The starting design is a 64-residue helical minibinder that sits against a PaaI family thioesterase from Pseudomonadota, mainly through its third helix and the loop after it.

Target sequence: MSEIPQNWRELIRAGMGKTPFTASLGAEVLTGGDDVARLRLPWSEKLIGDPATGIVHGGVITAMLDHCCGMAVGISLRKPAPYATLDLRIDYMKPAEPRREIFFEARCVKIGHEIAFTRGCAFQTTADDPIALCTGAFMFTGRGSLAALIPADGPV

Starting binder sequence: MSERNKRALRKLLRFLKENPGARFRDYARFYRDMSEDLRDLLFHLRYFTVEELIKTIESFLREN

Computed backbone of the complex, before any changes:
Amino acid sequence: MSEIPQNWRELIRAGMGKTPFTASLGAEVLTGGDDVARLRLPWSEKLIGDPATGIVHGGVITAMLDHCCGMAVGISLRKPAPYATLDLRIDYMKPAEPRREIFFEARCVKIGHEIAFTRGCAFQTTADDPIALCTGAFMFTGRGSLAALIPADGPV
Amino acid sequence: MSERNKRALRKLLRFLKENPGARFRDYARFYRDMSEDLRDLLFHLRYFTVEELIKTIESFLREN
Repeated sequence: MSEIPQNWRELIRAGMGKTPFTASLGAEVLTGGDDVARLRLPWSEKLIGDPATGIVHGGVITAMLDHCCGMAVGISLRKPAPYATLDLRIDYMKPAEPRREIFFEARCVKIGHEIAFTRGCAFQTTADDPIALCTGAFMFTGRGSLAALIPADGPV
Repeated sequence: MSERNKRALRKLLRFLKENPGARFRDYARFYRDMSEDLRDLLFHLRYFTVEELIKTIESFLREN
């Protein structure tokens, strides 16, 4: 019998939607297939990188692709495990149109012993016309590590 | 779910209900008695509010 609930992948989607930086951007986790991570970023003025044009800050696109790819890894594993971004390569195809939401999709394409590999994209209308494409590598950092999860037990 | 995990979850649940202002650093110590799979799952949920975590743990215990 499993040591964790059957819906643990849904819980990971929900938990990753609450990370403070991603949540501060206004990101929303979309429901989707079991092996695809989907995020929606509603437009807001705080995302603007260039006030003269209204163009979204490129770092926002980077952060959202990193998070979406990381979510794809988490929901694709056979069991929960901690991991961290090792590498993220992004090809920016065109600027996002201002005042429009952005969608992100990512999929884990391979899970090795030490590294998981992802593909993802950002788009506004259809994934066939992306504003950015990415590939990612995520390194597993050690399952069940108590030291990584638990602060020191000091009296206070 | 094993009895080890159920016991650890009940202790955590009791603590969270008694301490609605608890932060992850206040309750992560309860993870020591859990299996690796449960520890890793709950770590992914560390940004849940105490209220959300209570509901989630109650659901675990009802289903298992």

All structures and binding changes here come from computational modelling, and none has been measured.

The binder's Leu38, Leu41, His44 and Leu45 cover a hydrophobic stretch that includes the target's Ile4, Pro5, Trp8, Leu11 and Ile12. Binder Tyr47 and Phe48 lie further along, around target Lys18, while binder Glu36, Asp37 and Asp40 face target Lys79 and Arg143. Each variant makes one or more substitutions in the incumbent, the best binder so far, and is compared with it.

Changing aspartate 37 to lysine, arginine 39 to isoleucine and phenylalanine 48 to leucine together makes predicted binding much weaker. In the third helix, Asp37 forms salt bridges with target Lys79 and Arg143, whereas lysine brings a like charge to both. Ile39 trades a hydrogen bond to the backbone of target Gly144 for contact with target Leu146. In the loop, Leu48 still reaches target Lys18 but gives up Ala14 and Gly15. Charge repulsion and lost packing are both plausible causes, and this variant cannot separate them.

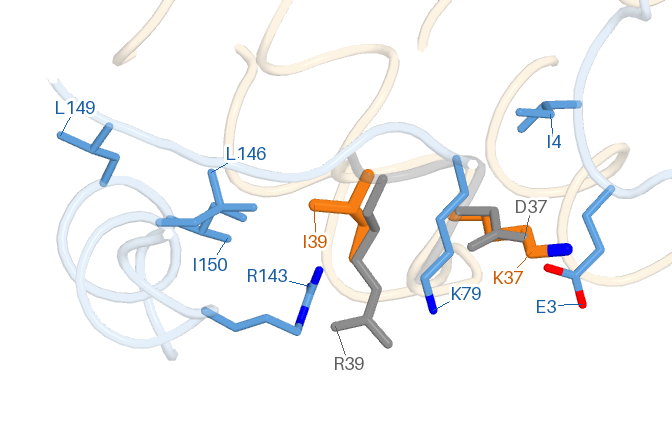
Aspartate 37 to lysine and arginine 39 to isoleucine near target Lys79, Arg143 and Leu146, with old side chains gray, new ones orange and target residues blue. Dashes in these pictures mark polar contacts in a single prediction; the text counts only contacts that most of the models share.

Applied to the starting binder, phenylalanine 48 to serine is predicted to be highly detrimental to binding. The phenyl ring lies over Ala14, Gly15 and Lys18 of the target's helix, while serine only grazes Lys18. Alanine and glycine leave a shallow surface that a broad ring can cover, and a small polar side chain probably leaves it bare.

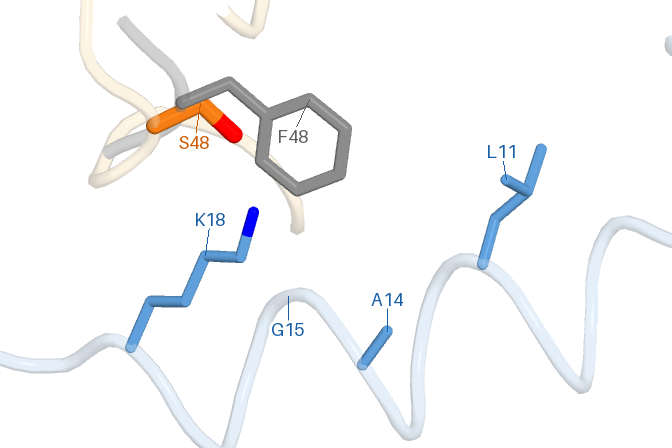
Phenylalanine 48 to serine, with target Leu11, Ala14, Gly15 and Lys18.

Should glutamate 52 be changed to methionine, recognition of the target is expected to deteriorate. From the fourth helix, Glu52 both rests against target Lys18 and pairs with its charge. Methionine keeps the contact but cannot make the salt bridge, which suggests that the charge matters here.

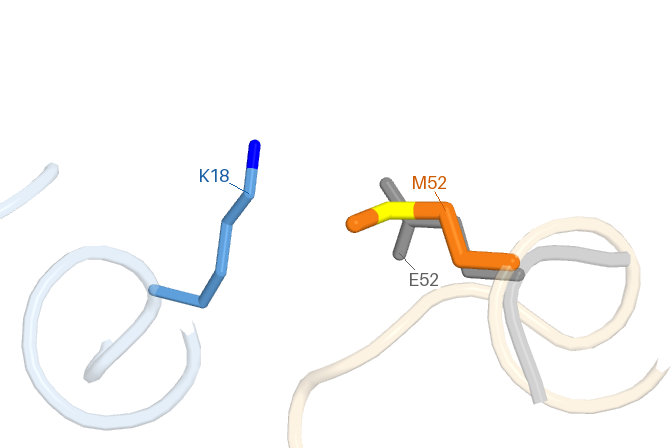
Glutamate 52 to methionine, beside target Lys18.

The predicted outcome of histidine 44 to tyrosine is an improvement in engagement of the target. His44, in the third helix, touches target Ile12. Tyrosine keeps that contact, extends to target Met16 and hydrogen bonds to the backbone of target Ala81. The larger ring seems to fill this largely hydrophobic space better. This variant becomes the incumbent.

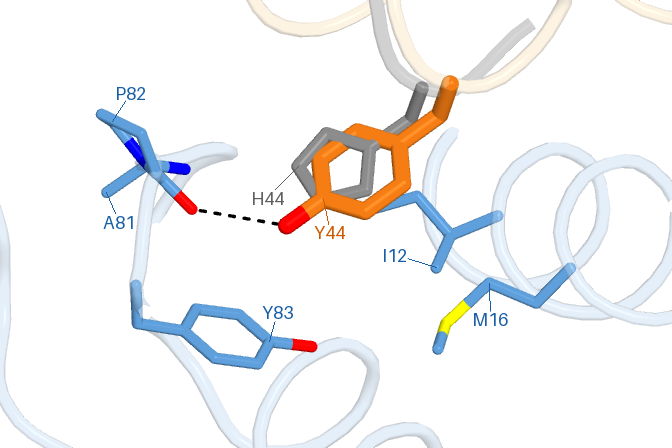
Histidine 44 to tyrosine, among target Ile12, Met16, Ala81 and Tyr83.

Carrying asparagine 5 to aspartate, the binder is expected to attach less firmly. Asn5, in the first helix, hydrogen bonds to both the backbone and the side chain of target Glu3. Aspartate makes no lasting contact, and the neighbouring bond from binder Ser2 to that glutamate disappears too. The likely reason is that an amide able to donate hydrogen bonds has been replaced by an acid facing another acid.

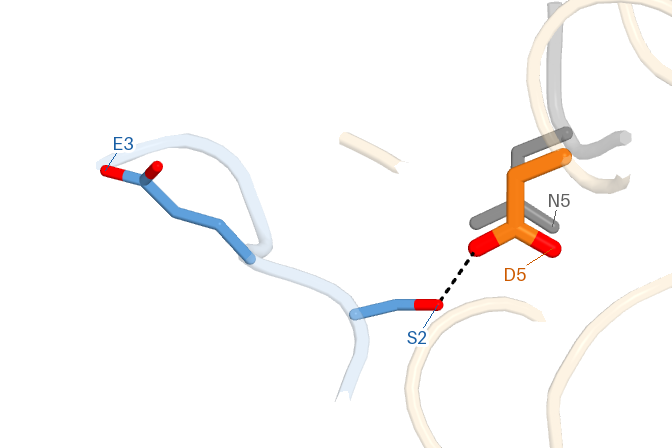
Asparagine 5 to aspartate, near target Ser2 and Glu3.

Phenylalanine 60 to methionine makes binding stronger in the model. Phe60, in the fourth helix, contacts target Pro5 and Leu11, while methionine retains only Pro5. Elsewhere, binder Tyr44 gains a hydrogen bond to target Tyr83. A flexible hydrophobic chain may let the binder settle more comfortably, but the contacts at position 60 do not explain the gain. Met60 joins Tyr44 in the incumbent.

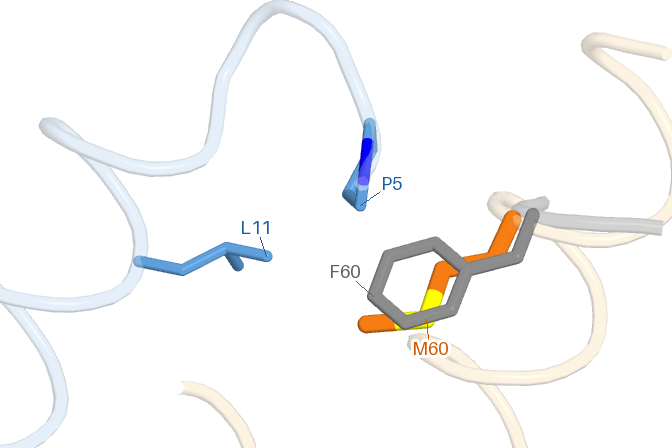
Phenylalanine 60 to methionine, with target Pro5 and Leu11.

Applied together, arginine 25 to glutamate, alanine 28 to valine and arginine 39 to valine are predicted to be beneficial. Position 25, in the second helix, has no steady contact with the target either way. Nearby, Val28 brushes target Leu149 as well as the Ile150 and Pro151 that alanine already skims. Position 39 only grazes target Ile150 before and after.

The clearer changes are indirect: binder Phe24, Phe43 and Arg46 gain contacts with target Leu149, Ile150 and Leu146, respectively. This hydrophobic stretch near the target's C-terminus may now sit better against the binder, though no single substitution can take the credit. All three are carried forward.

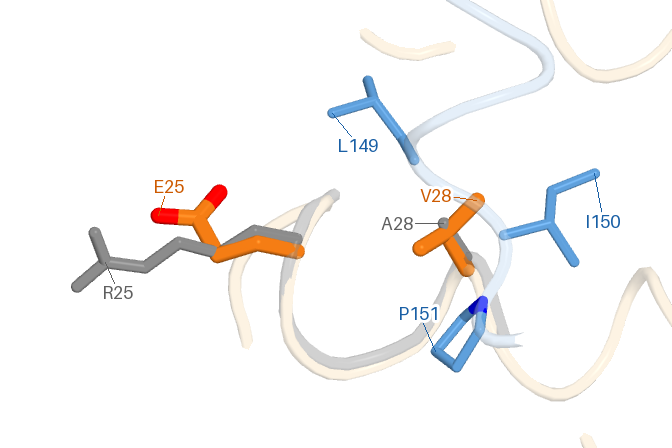
Alanine 28 to valine and arginine 25 to glutamate, with target Leu149, Ile150 and Pro151.

Should tyrosine 47 become methionine, the model expects recognition to worsen. This loop residue spans target Lys18, Thr19 and Pro20. Methionine misses Thr19, and binder Glu52 also stops packing against target Lys18. Aromatic rings often lie well against proline and the aliphatic part of lysine, and a narrow chain probably covers them less effectively.

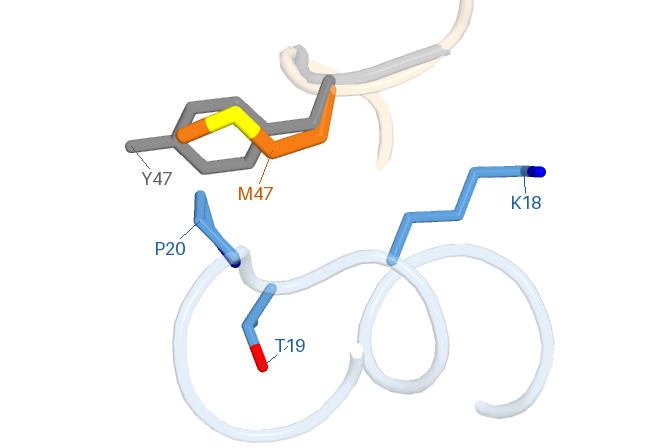
Tyrosine 47 to methionine, beside target Lys18, Thr19 and Pro20.

For phenylalanine 43 to glutamate, the computed outcome is a loss of engagement. Phe43 reaches from the third helix to target Leu146 and Ile150. Glutamate holds neither, and the second helix also loses contacts with target Leu149, Pro155 and Val156. A carboxylate is a poor partner for aliphatic side chains, so the ring probably helps hold this end of the target in place.

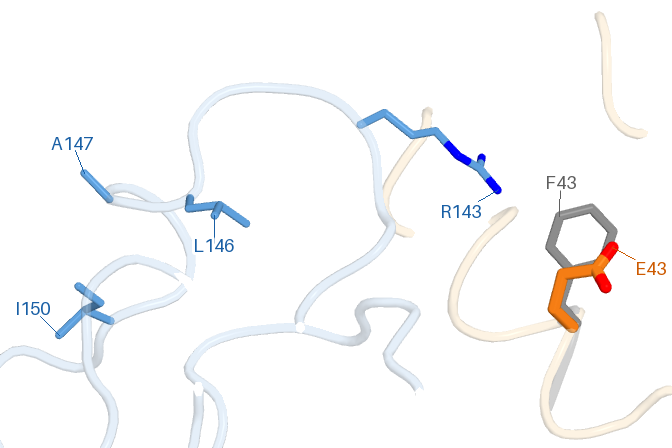
Phenylalanine 43 to glutamate, with target Arg143, Leu146, Ala147 and Ile150.

With methionine 60 changed to arginine, the binder is predicted to attach far less firmly. Arginine keeps the contact with target Pro5, adds Ile4 and hydrogen bonds to the backbone of target Ser2. However, binder Met1 loses target Ile4, and binder Asn5 loses its bond to the backbone of target Glu3. A long charged side chain beside this hydrophobic patch may disturb the target's N-terminus, outweighing the contacts it adds.

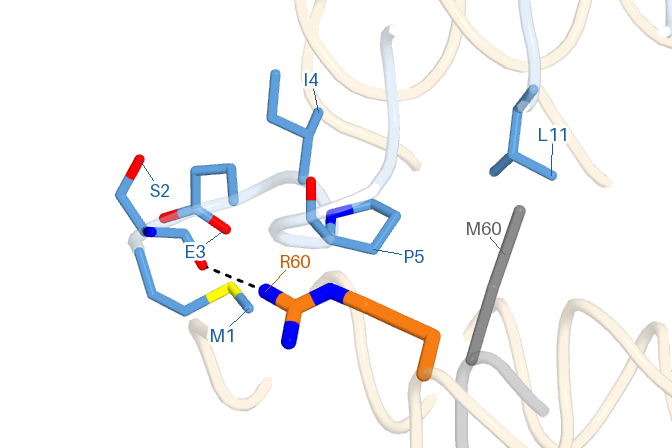
Methionine 60 to arginine, with target Ser2, Glu3, Ile4 and Pro5.

Combining aspartate 40 to phenylalanine, leucine 42 to methionine and phenylalanine 48 to tryptophan makes modelled binding much weaker. Asp40, in the third helix, touches target Pro80 and forms a salt bridge with target Arg143. Phenylalanine spreads further, onto target Ala81, Pro82 and Leu146, but forfeits the bridge. Position 42 stays clear of the target, and Trp48 meets the same residues as Phe48. Crowding from either larger ring could be responsible, but the cause is not isolated.

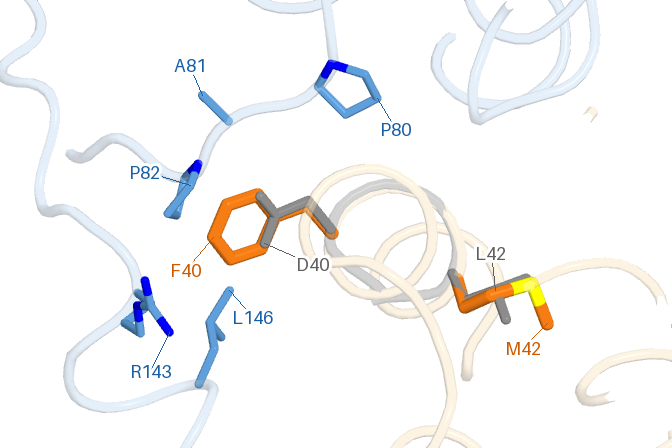
Aspartate 40 to phenylalanine and leucine 42 to methionine, with target Pro80, Ala81, Pro82, Arg143 and Leu146.

Applied to the incumbent, glutamate 25 to arginine, valine 39 to arginine and aspartate 40 to tyrosine are together predicted to be detrimental. The first two restore starting residues, with Arg25 still making no steady contact and Arg39 resting on target Ile150. Tyr40 replaces the salt bridge to target Arg143 with a hydrogen bond to its backbone, and adds contacts with target Pro82 and Leu146. Meanwhile, binder Phe24 and Phe43 lose target Leu149 and Ile150, respectively. The reversions, the bulky ring or both may be to blame.

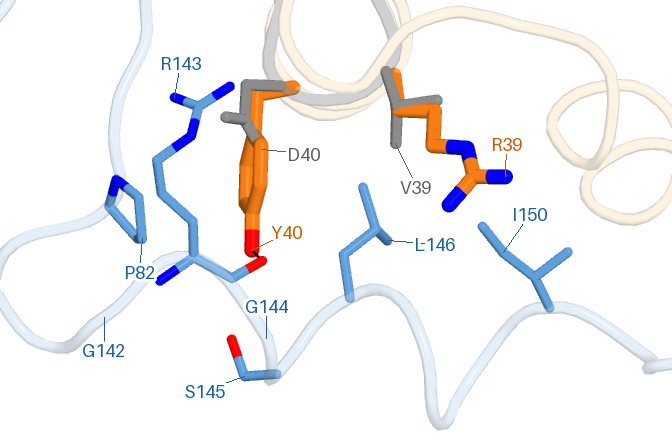
Aspartate 40 to tyrosine and valine 39 to arginine, near target Pro82, Arg143, Leu146 and Ile150.

Should aspartate 40 be changed to serine alone, predicted recognition continues essentially unaltered. Serine still touches target Pro80 and hydrogen bonds to target Arg143, while binder Asp37 picks up a salt bridge with that arginine. The charge at position 40 therefore looks dispensable, at least when a neighbouring acid can step in. The incumbent keeps Asp40.

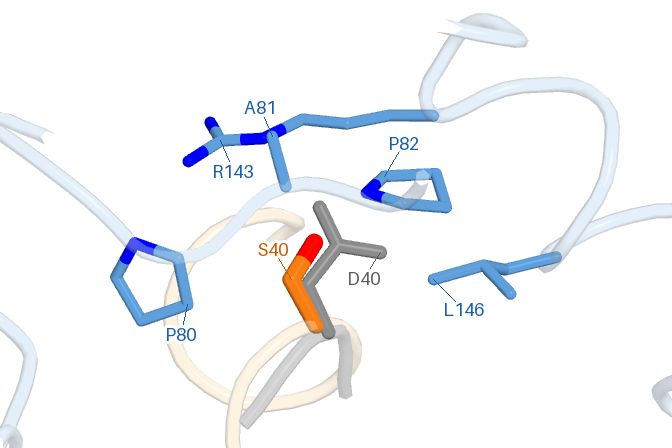
Aspartate 40 to serine, with target Pro80, Arg143 and Leu146.

The modelled result of arginine 46 to tryptophan is poorer engagement. Arg46, in the loop after the third helix, lies against target Leu146. Tryptophan contacts target Leu149 instead, and binder Phe24 loses its own contact with that leucine. The indole may simply be competing with a neighbour for the same surface.

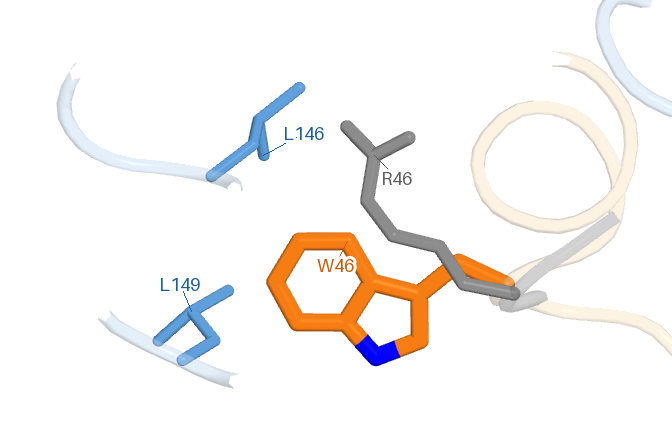
Arginine 46 to tryptophan, beside target Leu146 and Leu149.

Carrying tyrosine 44 to phenylalanine, the binder is expected to attach about as firmly as before. The hydrogen bond to the backbone of target Ala81 goes with the hydroxyl, but the ring keeps target Ile12 and Met16 and also packs against Ala81 and Tyr83. This suggests that the earlier gain over histidine owes more to the hydrophobic ring than to the hydrogen bond. Tyr44 stays.

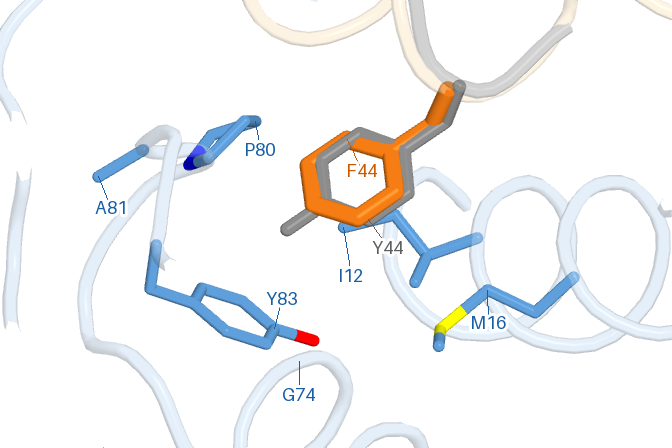
Tyrosine 44 to phenylalanine, among target Ile12, Met16, Ala81 and Tyr83.

Serine 35 to histidine leaves predicted binding about the same. Both side chains touch target Glu3 from the loop before the third helix, and gains and losses elsewhere appear to balance. The position seems to tolerate a larger polar residue without profiting from it, and Ser35 is retained.

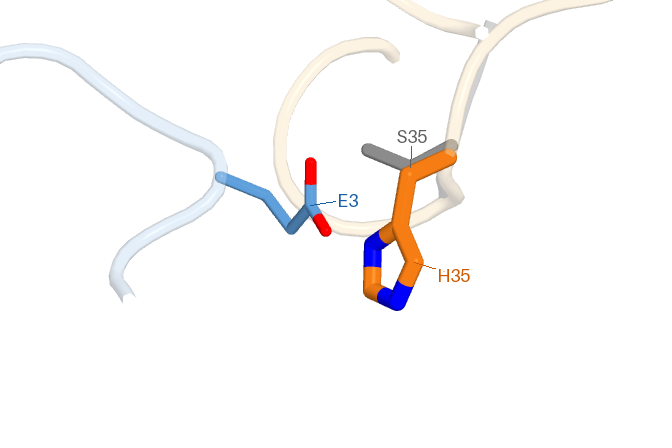
Serine 35 to histidine, beside target Glu3.

In this binder, leucine 38 to tryptophan is predicted to harm binding. Leu38, in the third helix, rests on target Ile4. Tryptophan adds target Pro5 and a hydrogen bond to the backbone of target Glu3, but binder Met1, Ser2 and Asn5 each lose an interaction with Ile4 or Glu3. As with arginine at position 60, a large side chain seems to make its contacts at the expense of existing ones.

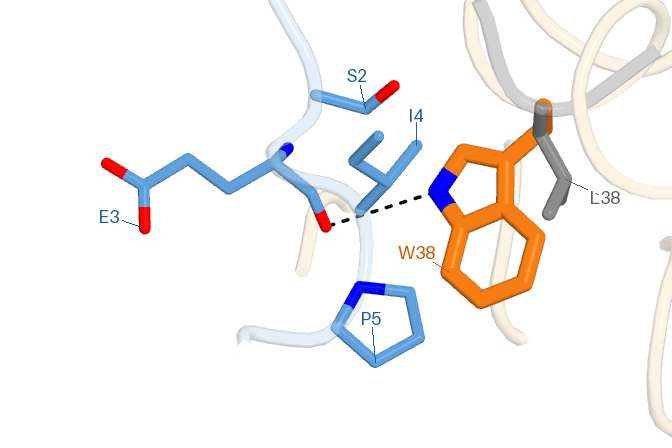
Leucine 38 to tryptophan, with target Ser2, Glu3, Ile4 and Pro5.

The best design overall carries arginine 25 to glutamate, alanine 28 to valine, arginine 39 to valine, histidine 44 to tyrosine and phenylalanine 60 to methionine. It is predicted to bind much better than the starting design, and its modelled interface is a confident one.

Final binder sequence: MSERNKRALRKLLRFLKENPGARFEDYVRFYRDMSEDLVDLLFYLRYFTVEELIKTIESMLREN

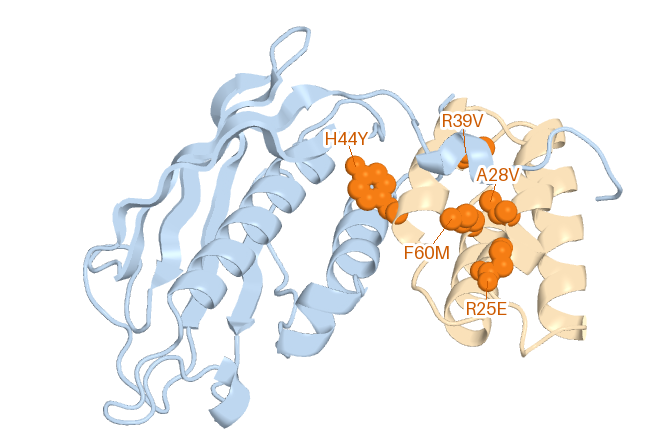
The whole final complex, with the target pale blue, the binder pale orange and side chains that differ from the start shown as orange spheres.

Against this target, the predictions favor a hydrophobic centre with well-placed rings. The binder needs tyrosine or phenylalanine at 44 against target Ile12 and Met16, phenylalanine at 48 over target Ala14 and Gly15, tyrosine at 47 beside target Pro20, and phenylalanine at 43 against target Leu146 and Ile150. Binder Leu41 and Leu45 also lie in this centre, though neither is varied. Near target Ile4 and Pro5, moderate hydrophobic side chains do best, with leucine at 38 and methionine at 60. Binder Glu25, Val28 and Val39 are favored as a set.

Around the edges, the predictions favor a hydrogen bond donor at binder position 5 for target Glu3, an acid at 52 for target Lys18, and retaining Arg46. Acidic or small polar residues suit the patch at target Lys79 and Arg143, and positions 35 and 40 allow some latitude. They disfavor an acid at 5 or 43, serine at 48, arginine at 60 and tryptophan at 38 or 46. Lysine at 37 and rings at 40 are suspect, but appear only in combinations. Extra contacts from a bigger side chain are a poor guide when they displace those its neighbours already make.